The target is CchlQ, a Streptomyces protein, and the sequence used may be just one domain of it. Its binding site spans several helices and a neighbouring loop region, mixing aromatic and charged side chains. The binder is a helical minibinder of 84 residues.

Target sequence: MYIEFIAAVGRCHTRLRGIAQAQDPAVDPDLAARAALDEAAVHEVRERFFIDASADVAGAGQAMFQQLRAVQRVVGTGATHTSPAFHDAYHPYLDMVWAYRVAVRGELKDRTFSPASFGWDAWDGRERCPVCREELTAGA

Starting binder: SRIEKVRILADDLEDIIEDGMTPSKQIALAMYDLLLLVQKLKEERRQNGSSAEADEVLEAAEAVLRRGAKKVKNPEKFLEFLDQ

Computed backbone of the complex, before any changes:
Amino acid sequence: MYIEFIAAVGRCHTRLRGIAQAQDPAVDPDLAARAALDEAAVHEVRERFFIDASADVAGAGQAMFQQLRAVQRVVGTGATHTSPAFHDAYHPYLDMVWAYRVAVRGELKDRTFSPASFGWDAWDGRERCPVCREELTAGA
Amino acid sequence: SRIEKVRILADDLEDIIEDGMTPSKQIALAMYDLLLLVQKLKEERRQNGSSAEADEVLEAAEAVLRRGAKKVKNPEKFLEFLDQ
Repeated sequence: MYIEFIAAVGRCHTRLRGIAQAQDPAVDPDLAARAALDEAAVHEVRERFFIDASADVAGAGQAMFQQLRAVQRVVGTGATHTSPAFHDAYHPYLDMVWAYRVAVRGELKDRTFSPASFGWDAWDGRERCPVCREELTAGA
Repeated sequence: SRIEKVRILADDLEDIIEDGMTPSKQIALAMYDLLLLVQKLKEERRQNGSSAEADEVLEAAEAVLRRGAKKVKNPEKFLEFLDQ
């Protein structure tokens, strides 16, 4: 369920971002943002995820879900994807997605290669958000 | 199944690449997660025999990984691993 959960979260976030980008005056952003969770089946997948998740992965998954809900609430207010309000929710969401992937990877034991094999273990901590250009903390 | 997990992560990676908002580190970590499953599916194929479904999903996943490599640091070593 670990893979299914991150994919459901990703689908939901893609829909939320689309709502924030389109700014369609015919669309109620609160209604559309709530519908994004249902359309991505996040609640259903999350419930199944918790049945089998280890304590570390469950904690990371819950934190990621809470930040997805923070993005959903901000999009529901009508915030655009370039606004400070959106990015105040978006950056912690990215941090928790990173932490979730790291927690899942740390639980896997059969590794024939690592991020070091590609030079990705020493990625400097100066990466900035591609949209708002604020410094990101994940992976630093 | 491994085939379905590869398909799911390949679709997720494609969405991440297409959105224009995902930082390079996030793309790289998603690519690493997908590559791990791709290598496991390839190993299963060597041990248990190929199938049209496995071959199709591996082809699609590798195409997405090559597109992702354009977004990350030092893609040359990653592409060497992929081509093995």

However plausible they look, the structures and binding effects here are computed predictions, not measurements. Each variant is compared with the reference, the best design so far.

## Variant 1

What does Q26G/L37E, in the binder's second helix, do to the starting design?

Result: The predicted effect is strongly negative, and no reliable binding mode emerges. Binder Gln26 had hydrogen-bonded to the backbone of target Leu94 and rested against Trp98, while binder Leu37 touched target Ile3. Glycine removes a side chain and tends to loosen helices; glutamate puts charge beside a hydrophobic partner. Either could be responsible.

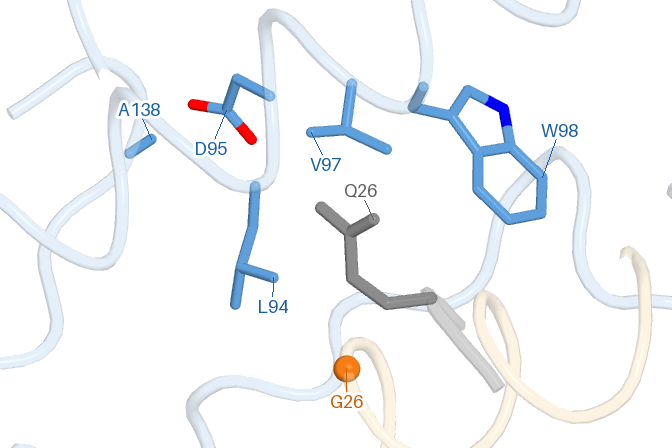
Q26G near target Leu94 and Trp98, with the old side chain gray, the new one orange and target residues blue. Here and below, any dashes link polar atoms that lie close in one sampled model; the discussion ignores those that don't recur across predictions.

## Variant 2

How does Q26M/K77R, in the binder's second and fourth helices, compare?

Result: The predicted effect is neutral, so the reference stays. Binder Met26 gives up the hydrogen bond but lies against target Leu94, Val97, Trp98 and Trp123. Binder Arg77 bonds to the backbone of target Ser117 and meets Phe118, both of which lysine only grazed. These gains may simply offset the lost bond.

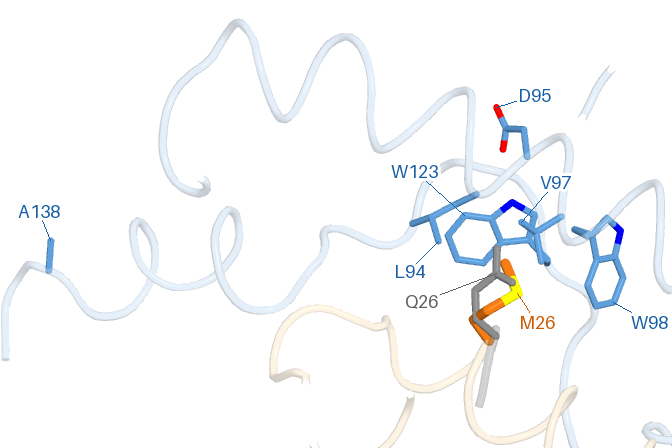
Q26M among target Leu94, Val97, Trp98 and Trp123.

## Variant 3

What follows from K5R/K25D, in the binder's first two helices?

Result: The modelled interface deteriorates sharply, leaving the binder's placement uncertain. Binder Lys5 had paired with target Glu4, which arginine could in principle also do. Binder Lys25 had lain against target Trp98 and Trp123, with a backbone hydrogen bond to Glu127. A short, negative aspartate in this acidic neighbourhood is the likelier culprit, though it is not tested alone.

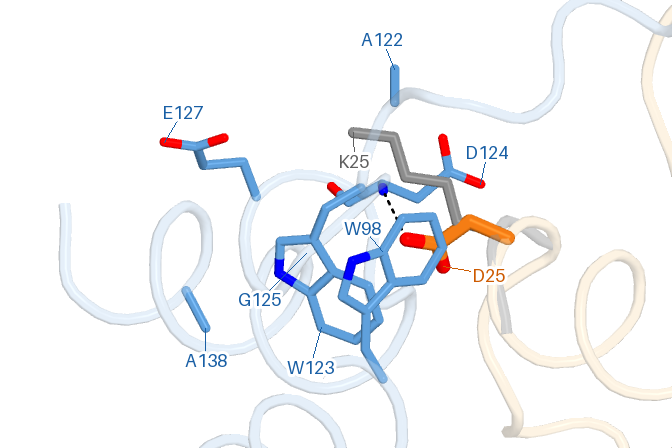
K25D near target Trp98, Trp123, Asp124 and Glu127.

## Variant 4

What about I8V/L35F, which shrinks one hydrophobic binder residue and enlarges another?

Result: This pair is expected to reduce affinity. Binder Val8 only brushes target Ile3, which isoleucine contacted fully. Binder Phe35 meets the same partners as leucine, target Phe113 and Phe118, and binder Tyr32 now reaches Phe118 too. The extra aromatic contact may not repay the looser fit at Ile3.

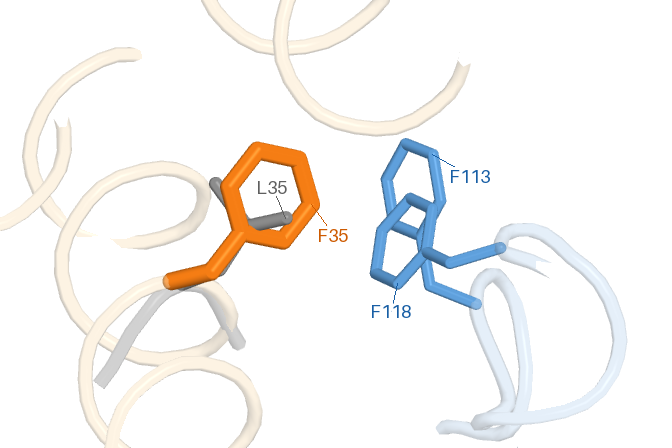
L35F beside target Phe113 and Phe118.

## Variant 5

How does the binder respond to G20L/F78Y, in its first loop and fourth helix?

Result: The predicted effect is large and negative. Binder Leu20, like glycine, scarcely reaches the target. Binder Tyr78 retains target Phe118 but exchanges hydrophobic contact with Trp120 for a hydrogen bond. Elsewhere, binder Met21 loses its backbone bond to target Tyr90, and binder Lys5 and Ala28 lose contacts. A stiffer loop or an awkward hydroxyl could explain this.

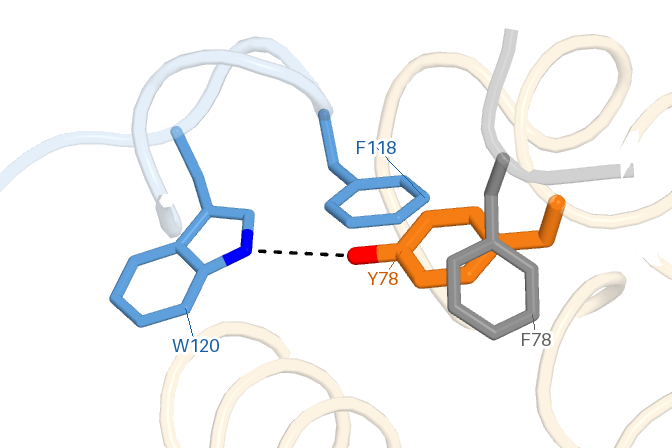
F78Y beside target Phe118 and Trp120.

## Variant 6

What happens when K73E reverses a charge in the loop before the binder's fourth helix?

Result: The modelled interface improves, and this variant becomes the reference. Binder Glu73 keeps the backbone hydrogen bond to target Trp120 and drops lysine's contact with Trp123. The contacts do not explain the gain.

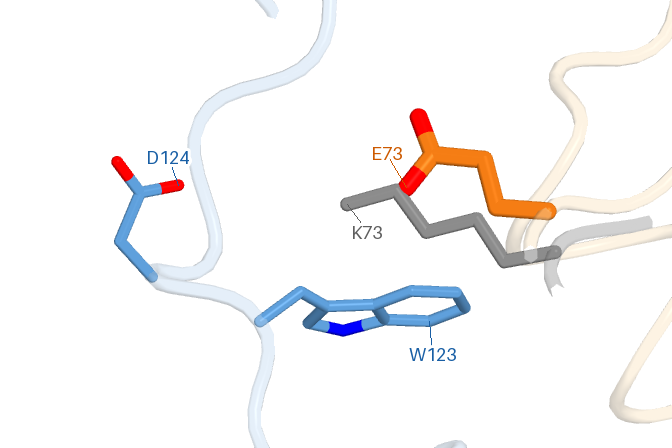
K73E near target Trp123 and Asp124.

## Variant 7

What does M21D do in the binder's first loop?

Result: It is expected to reduce affinity greatly, and no dependable complex is predicted. Binder Met21 had nestled among target Arg17, His81, Phe86, Tyr90 and Val131, with its backbone bonded to Tyr90. A short, charged side chain presumably surrenders more hydrophobic contact than this reference can spare.

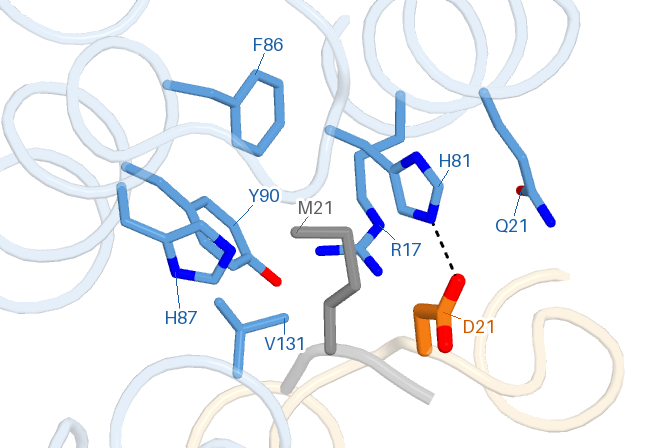
M21D near target Arg17, His81, Phe86, Tyr90 and Val131.

## Variant 8

Where does T22M/Q26I, around the start of the binder's second helix, lead?

Result: The modelled interface deteriorates markedly. Binder Met22 reaches target Leu94, whereas threonine made only glancing contacts. Binder Ile26 keeps target Trp98 but loses Leu94 and the hydrogen bond, and binder Met21, Pro23 and Lys77 also shed contacts. Branched isoleucine may fit less well than flexible glutamine or methionine, or Met22 may displace the loop.

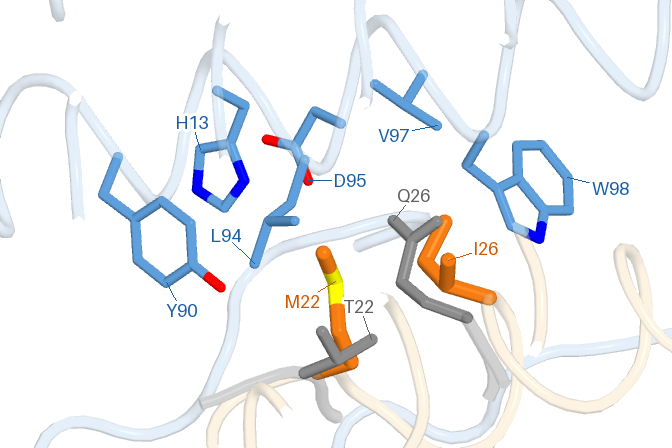
Q26I and T22M near target Tyr90, Leu94 and Trp98.

## Variant 9

What is the effect of D12M, in the binder's first helix?

Result: The predicted effect is heavily negative, with no trustworthy docked structure. Binder Asp12 had formed a salt bridge with target Arg101. Methionine cannot replace that pairing, and since it is the only mutation, the bridge appears important.

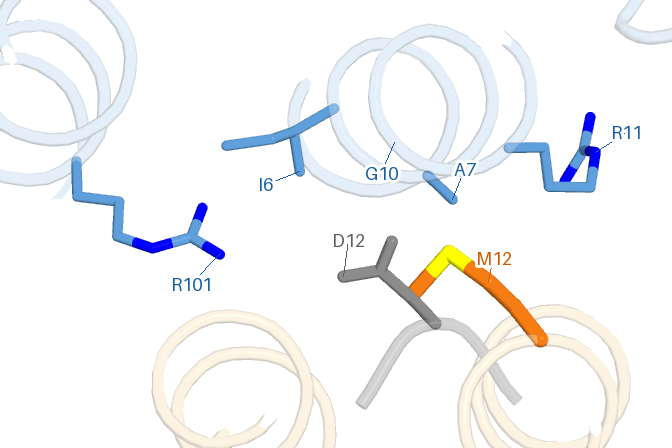
D12M near target Ile6, Ala7 and Arg101.

## Variant 10

How does the binder's first loop take D19Y/P23L?

Result: The modelled interface deteriorates severely, and the binder's position becomes unclear. Binder Asp19 had formed a salt bridge with target Arg17, while binder Pro23 fitted against target Leu94, Glu127, Pro130 and Leu136. Tyrosine may be too bulky, or the loop may need proline's rigid ring; this pair cannot tell us which.

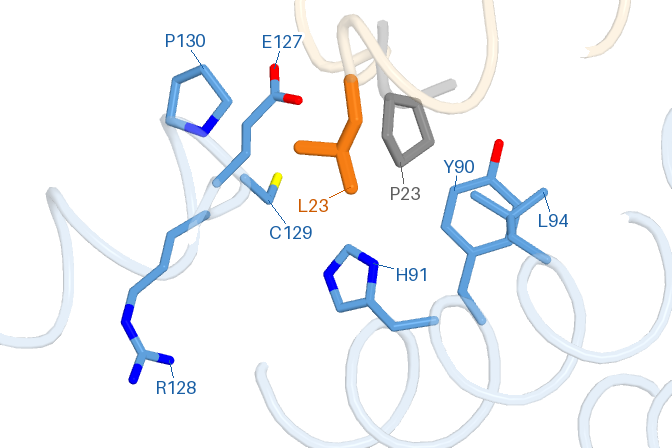
P23L near target Leu94, Glu127 and Pro130.

## Variant 11

And P23R/Y32W, in the binder's first loop and second helix?

Result: A large reduction in affinity is expected, and the model settles on no convincing arrangement. Arginine replaces the compact binder Pro23 with a long, charged chain. Binder Tyr32 had sat among target Arg105, Phe113, Ser114 and Pro115, bonding to the Phe113 backbone. Tryptophan is larger and lacks that hydroxyl, so both mutations could disturb close fits.

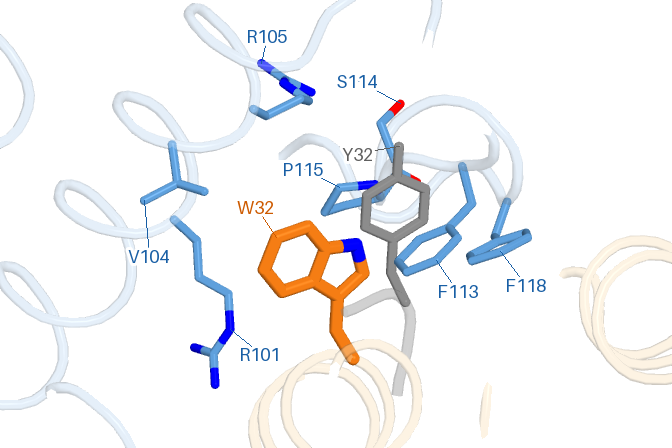
Y32W among target Arg105, Phe113, Ser114 and Pro115.

## Variant 12

What comes of enlarging two residues in the binder's second helix with S24W/A30L?

Result: The predicted effect is very negative, with no credible placement of the binder. Binder Ser24 had made a backbone hydrogen bond to target Glu127, and binder Ala30 lay just within reach of target Arg101. Added bulk at either position may prevent the helix from seating.

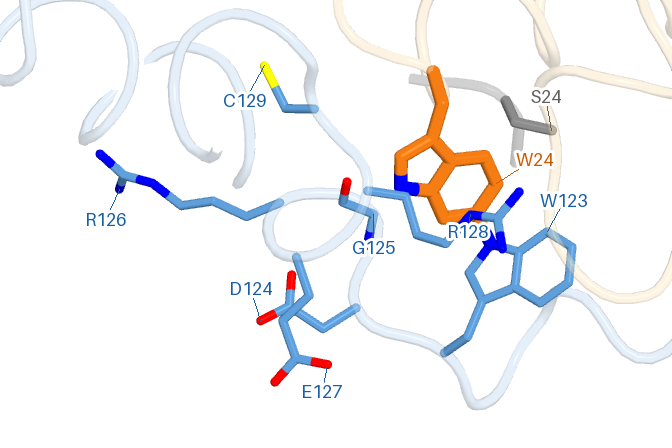
S24W near target Trp123, Arg126 and Glu127.

## Variant 13

How does M21E, a longer acid in the binder's first loop, fare?

Result: Again the modelled interface deteriorates drastically, without a well-defined complex. Glutamate is closer to methionine in length, but its charge probably suits target Phe86, Tyr90 and Val131 poorly. Extra reach does not compensate in this reference.

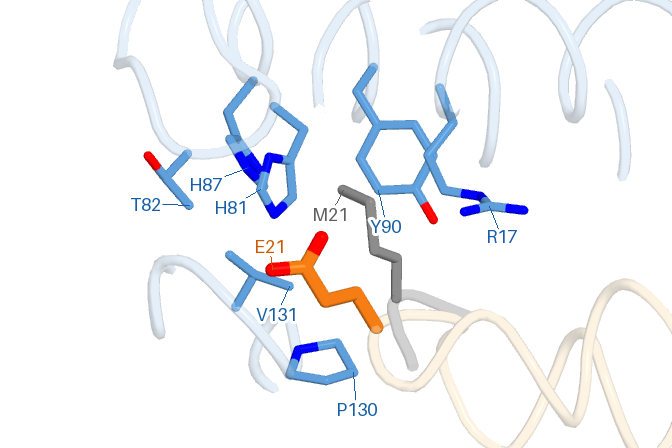
M21E, laid onto the earlier design's pose, near target Arg17, His81, Tyr90 and Val131.

## Variant 14

What if M21D/L29S changes the binder's first loop and second helix together?

Result: The predicted effect is positive, and both mutations enter the reference. Binder Asp21 forms a salt bridge with target Arg17 and keeps Val131, giving up methionine's aromatic partners. Binder Ser29 retains target Trp98 and trades leucine's contact with Arg101 for side-chain and backbone hydrogen bonds to Arg105. Binder Asp33 now pairs with that arginine too, although binder Lys25, Gln26 and Lys77 lose some contact.

M21D alone had a strongly negative predicted effect on the same reference, so L29S makes the difference, perhaps by anchoring the helix at target Arg105. Whether L29S would help without M21D is untested.

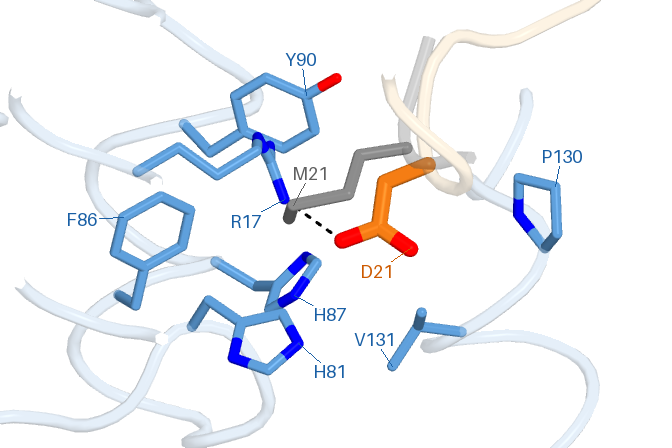
M21D near target Arg17, Tyr90 and Val131.

## Variant 15

What does P23T/D33E do in the same loop and helix?

Result: It is expected to reduce affinity substantially, and the binding mode is unresolved. In this reference, binder Pro23 touches target Leu94 and Trp123, and binder Asp33 bridges target Arg101 and Arg105. Glutamate preserves charge but may overshoot that geometry, while threonine may loosen the loop.

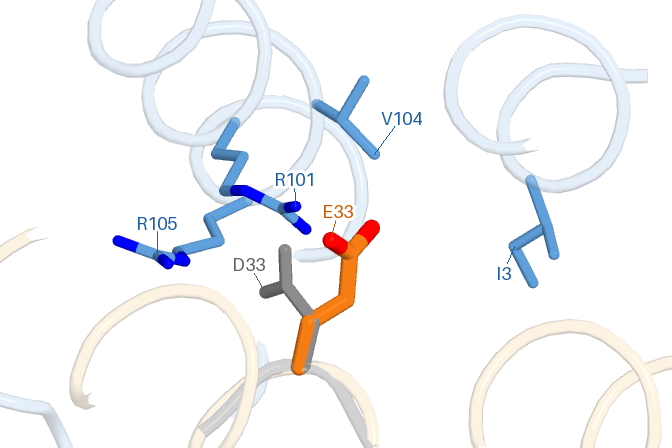
D33E, laid onto the earlier design's pose, near target Arg101 and Arg105.

## Variant 16

How does D15T/F78M, in the binder's first and fourth helices, turn out?

Result: The modelled interface deteriorates greatly. Binder Thr15 loses aspartate's faint contact with target Thr14, while binder Met78 still meets target Phe118 and Trp120. However, the binder shifts: its Asp12 loses the bridge to target Arg101, and its Asp19 and Asp21 lose interactions with target Arg17. New contacts from binder Pro23, Lys25 and Ser29 apparently cannot compensate. Which mutation drives the shift is unclear.

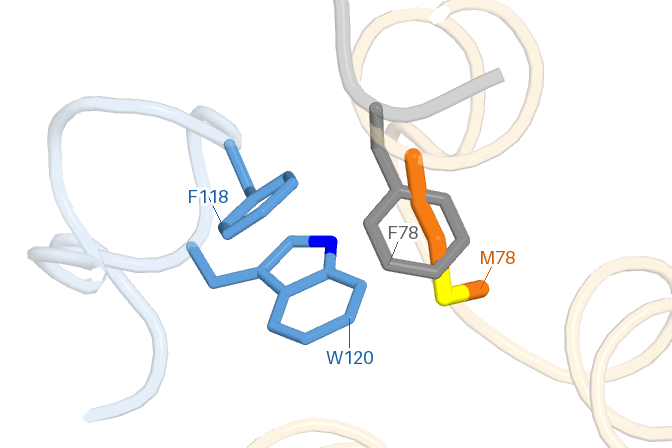
F78M beside target Phe118 and Trp120.

## Variant 17

What results from D11E/D19N, in the binder's first helix and loop?

Result: The pair is expected to enhance affinity and is carried forward. Binder position 11 makes no lasting target contact before or after. Binder Asn19 replaces the salt bridge to target Arg17 with a hydrogen bond, perhaps easing repulsion with binder Asp21. Binder Pro23 gains target Glu127, and binder Lys25 leaves target Trp123 for Gly125 and a salt bridge with Asp124. Binder Met31 loses target Trp120. Neither mutation can be credited alone.

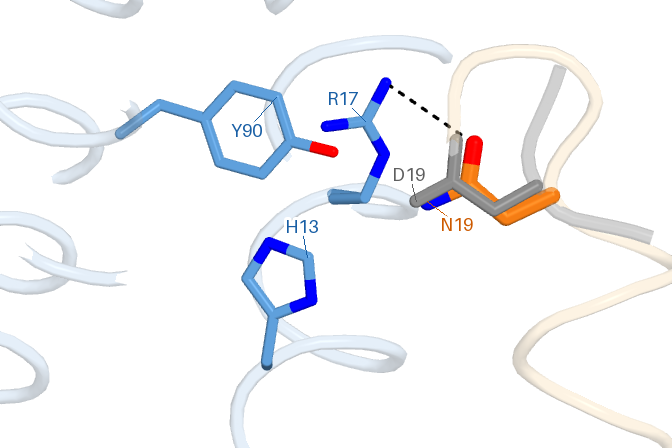
D19N near target His13, Arg17 and Tyr90.

## The overall best

Variant 17 is the best design, carrying D11E/D19N/M21D/L29S/K73E. Its interface is modelled with confidence, and the predicted effect relative to the start is strongly positive.

Final binder: SRIEKVRILAEDLEDIIENGDTPSKQIASAMYDLLLLVQKLKEERRQNGSSAEADEVLEAAEAVLRRGAKKVENPEKFLEFLDQ

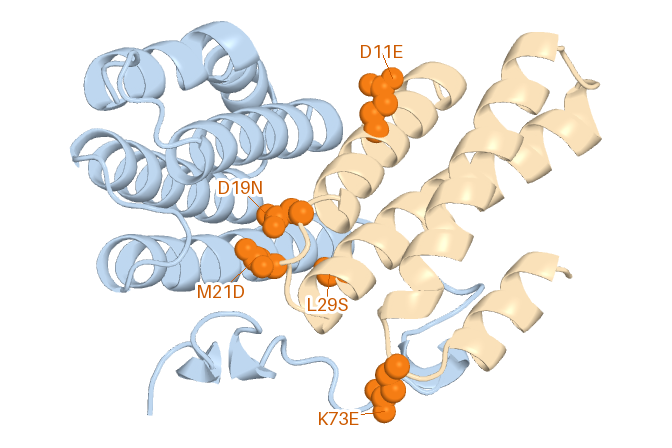
The final complex, with the target pale blue, the binder pale orange and side chains that differ from the start as orange spheres.

## What the target wants

The predictions favor acidic and small polar partners for the target's arginines. Binder Asp12 and Asp33 pair with target Arg101, binder Ser29 and Asp33 engage target Arg105, and binder Asn19 and Asp21 meet target Arg17. Aspartate at binder position 21 is favored only alongside Ser29; with Leu29, methionine is preferred.

They also favor hydrophobic cover for target Phe113, Phe118 and Trp120, shared among binder Tyr32, Leu35, Leu36, Phe78 and Phe81, and for target Ile3, from binder Leu9 and Leu37. Around the start of its second helix, the binder does best with rigid Pro23, small Ser24, positive Lys25 and a flexible glutamine or methionine at 26. Glutamate is preferred over lysine at binder position 73.

The clearest things to avoid are losing the binder's Asp12 salt bridge and making position 21 acidic on its own. Replacing binder Pro23 or Phe78, adding bulk at 24 or 32, and reversing the charge at 25 also look unfavorable, though each is tested only with a second mutation.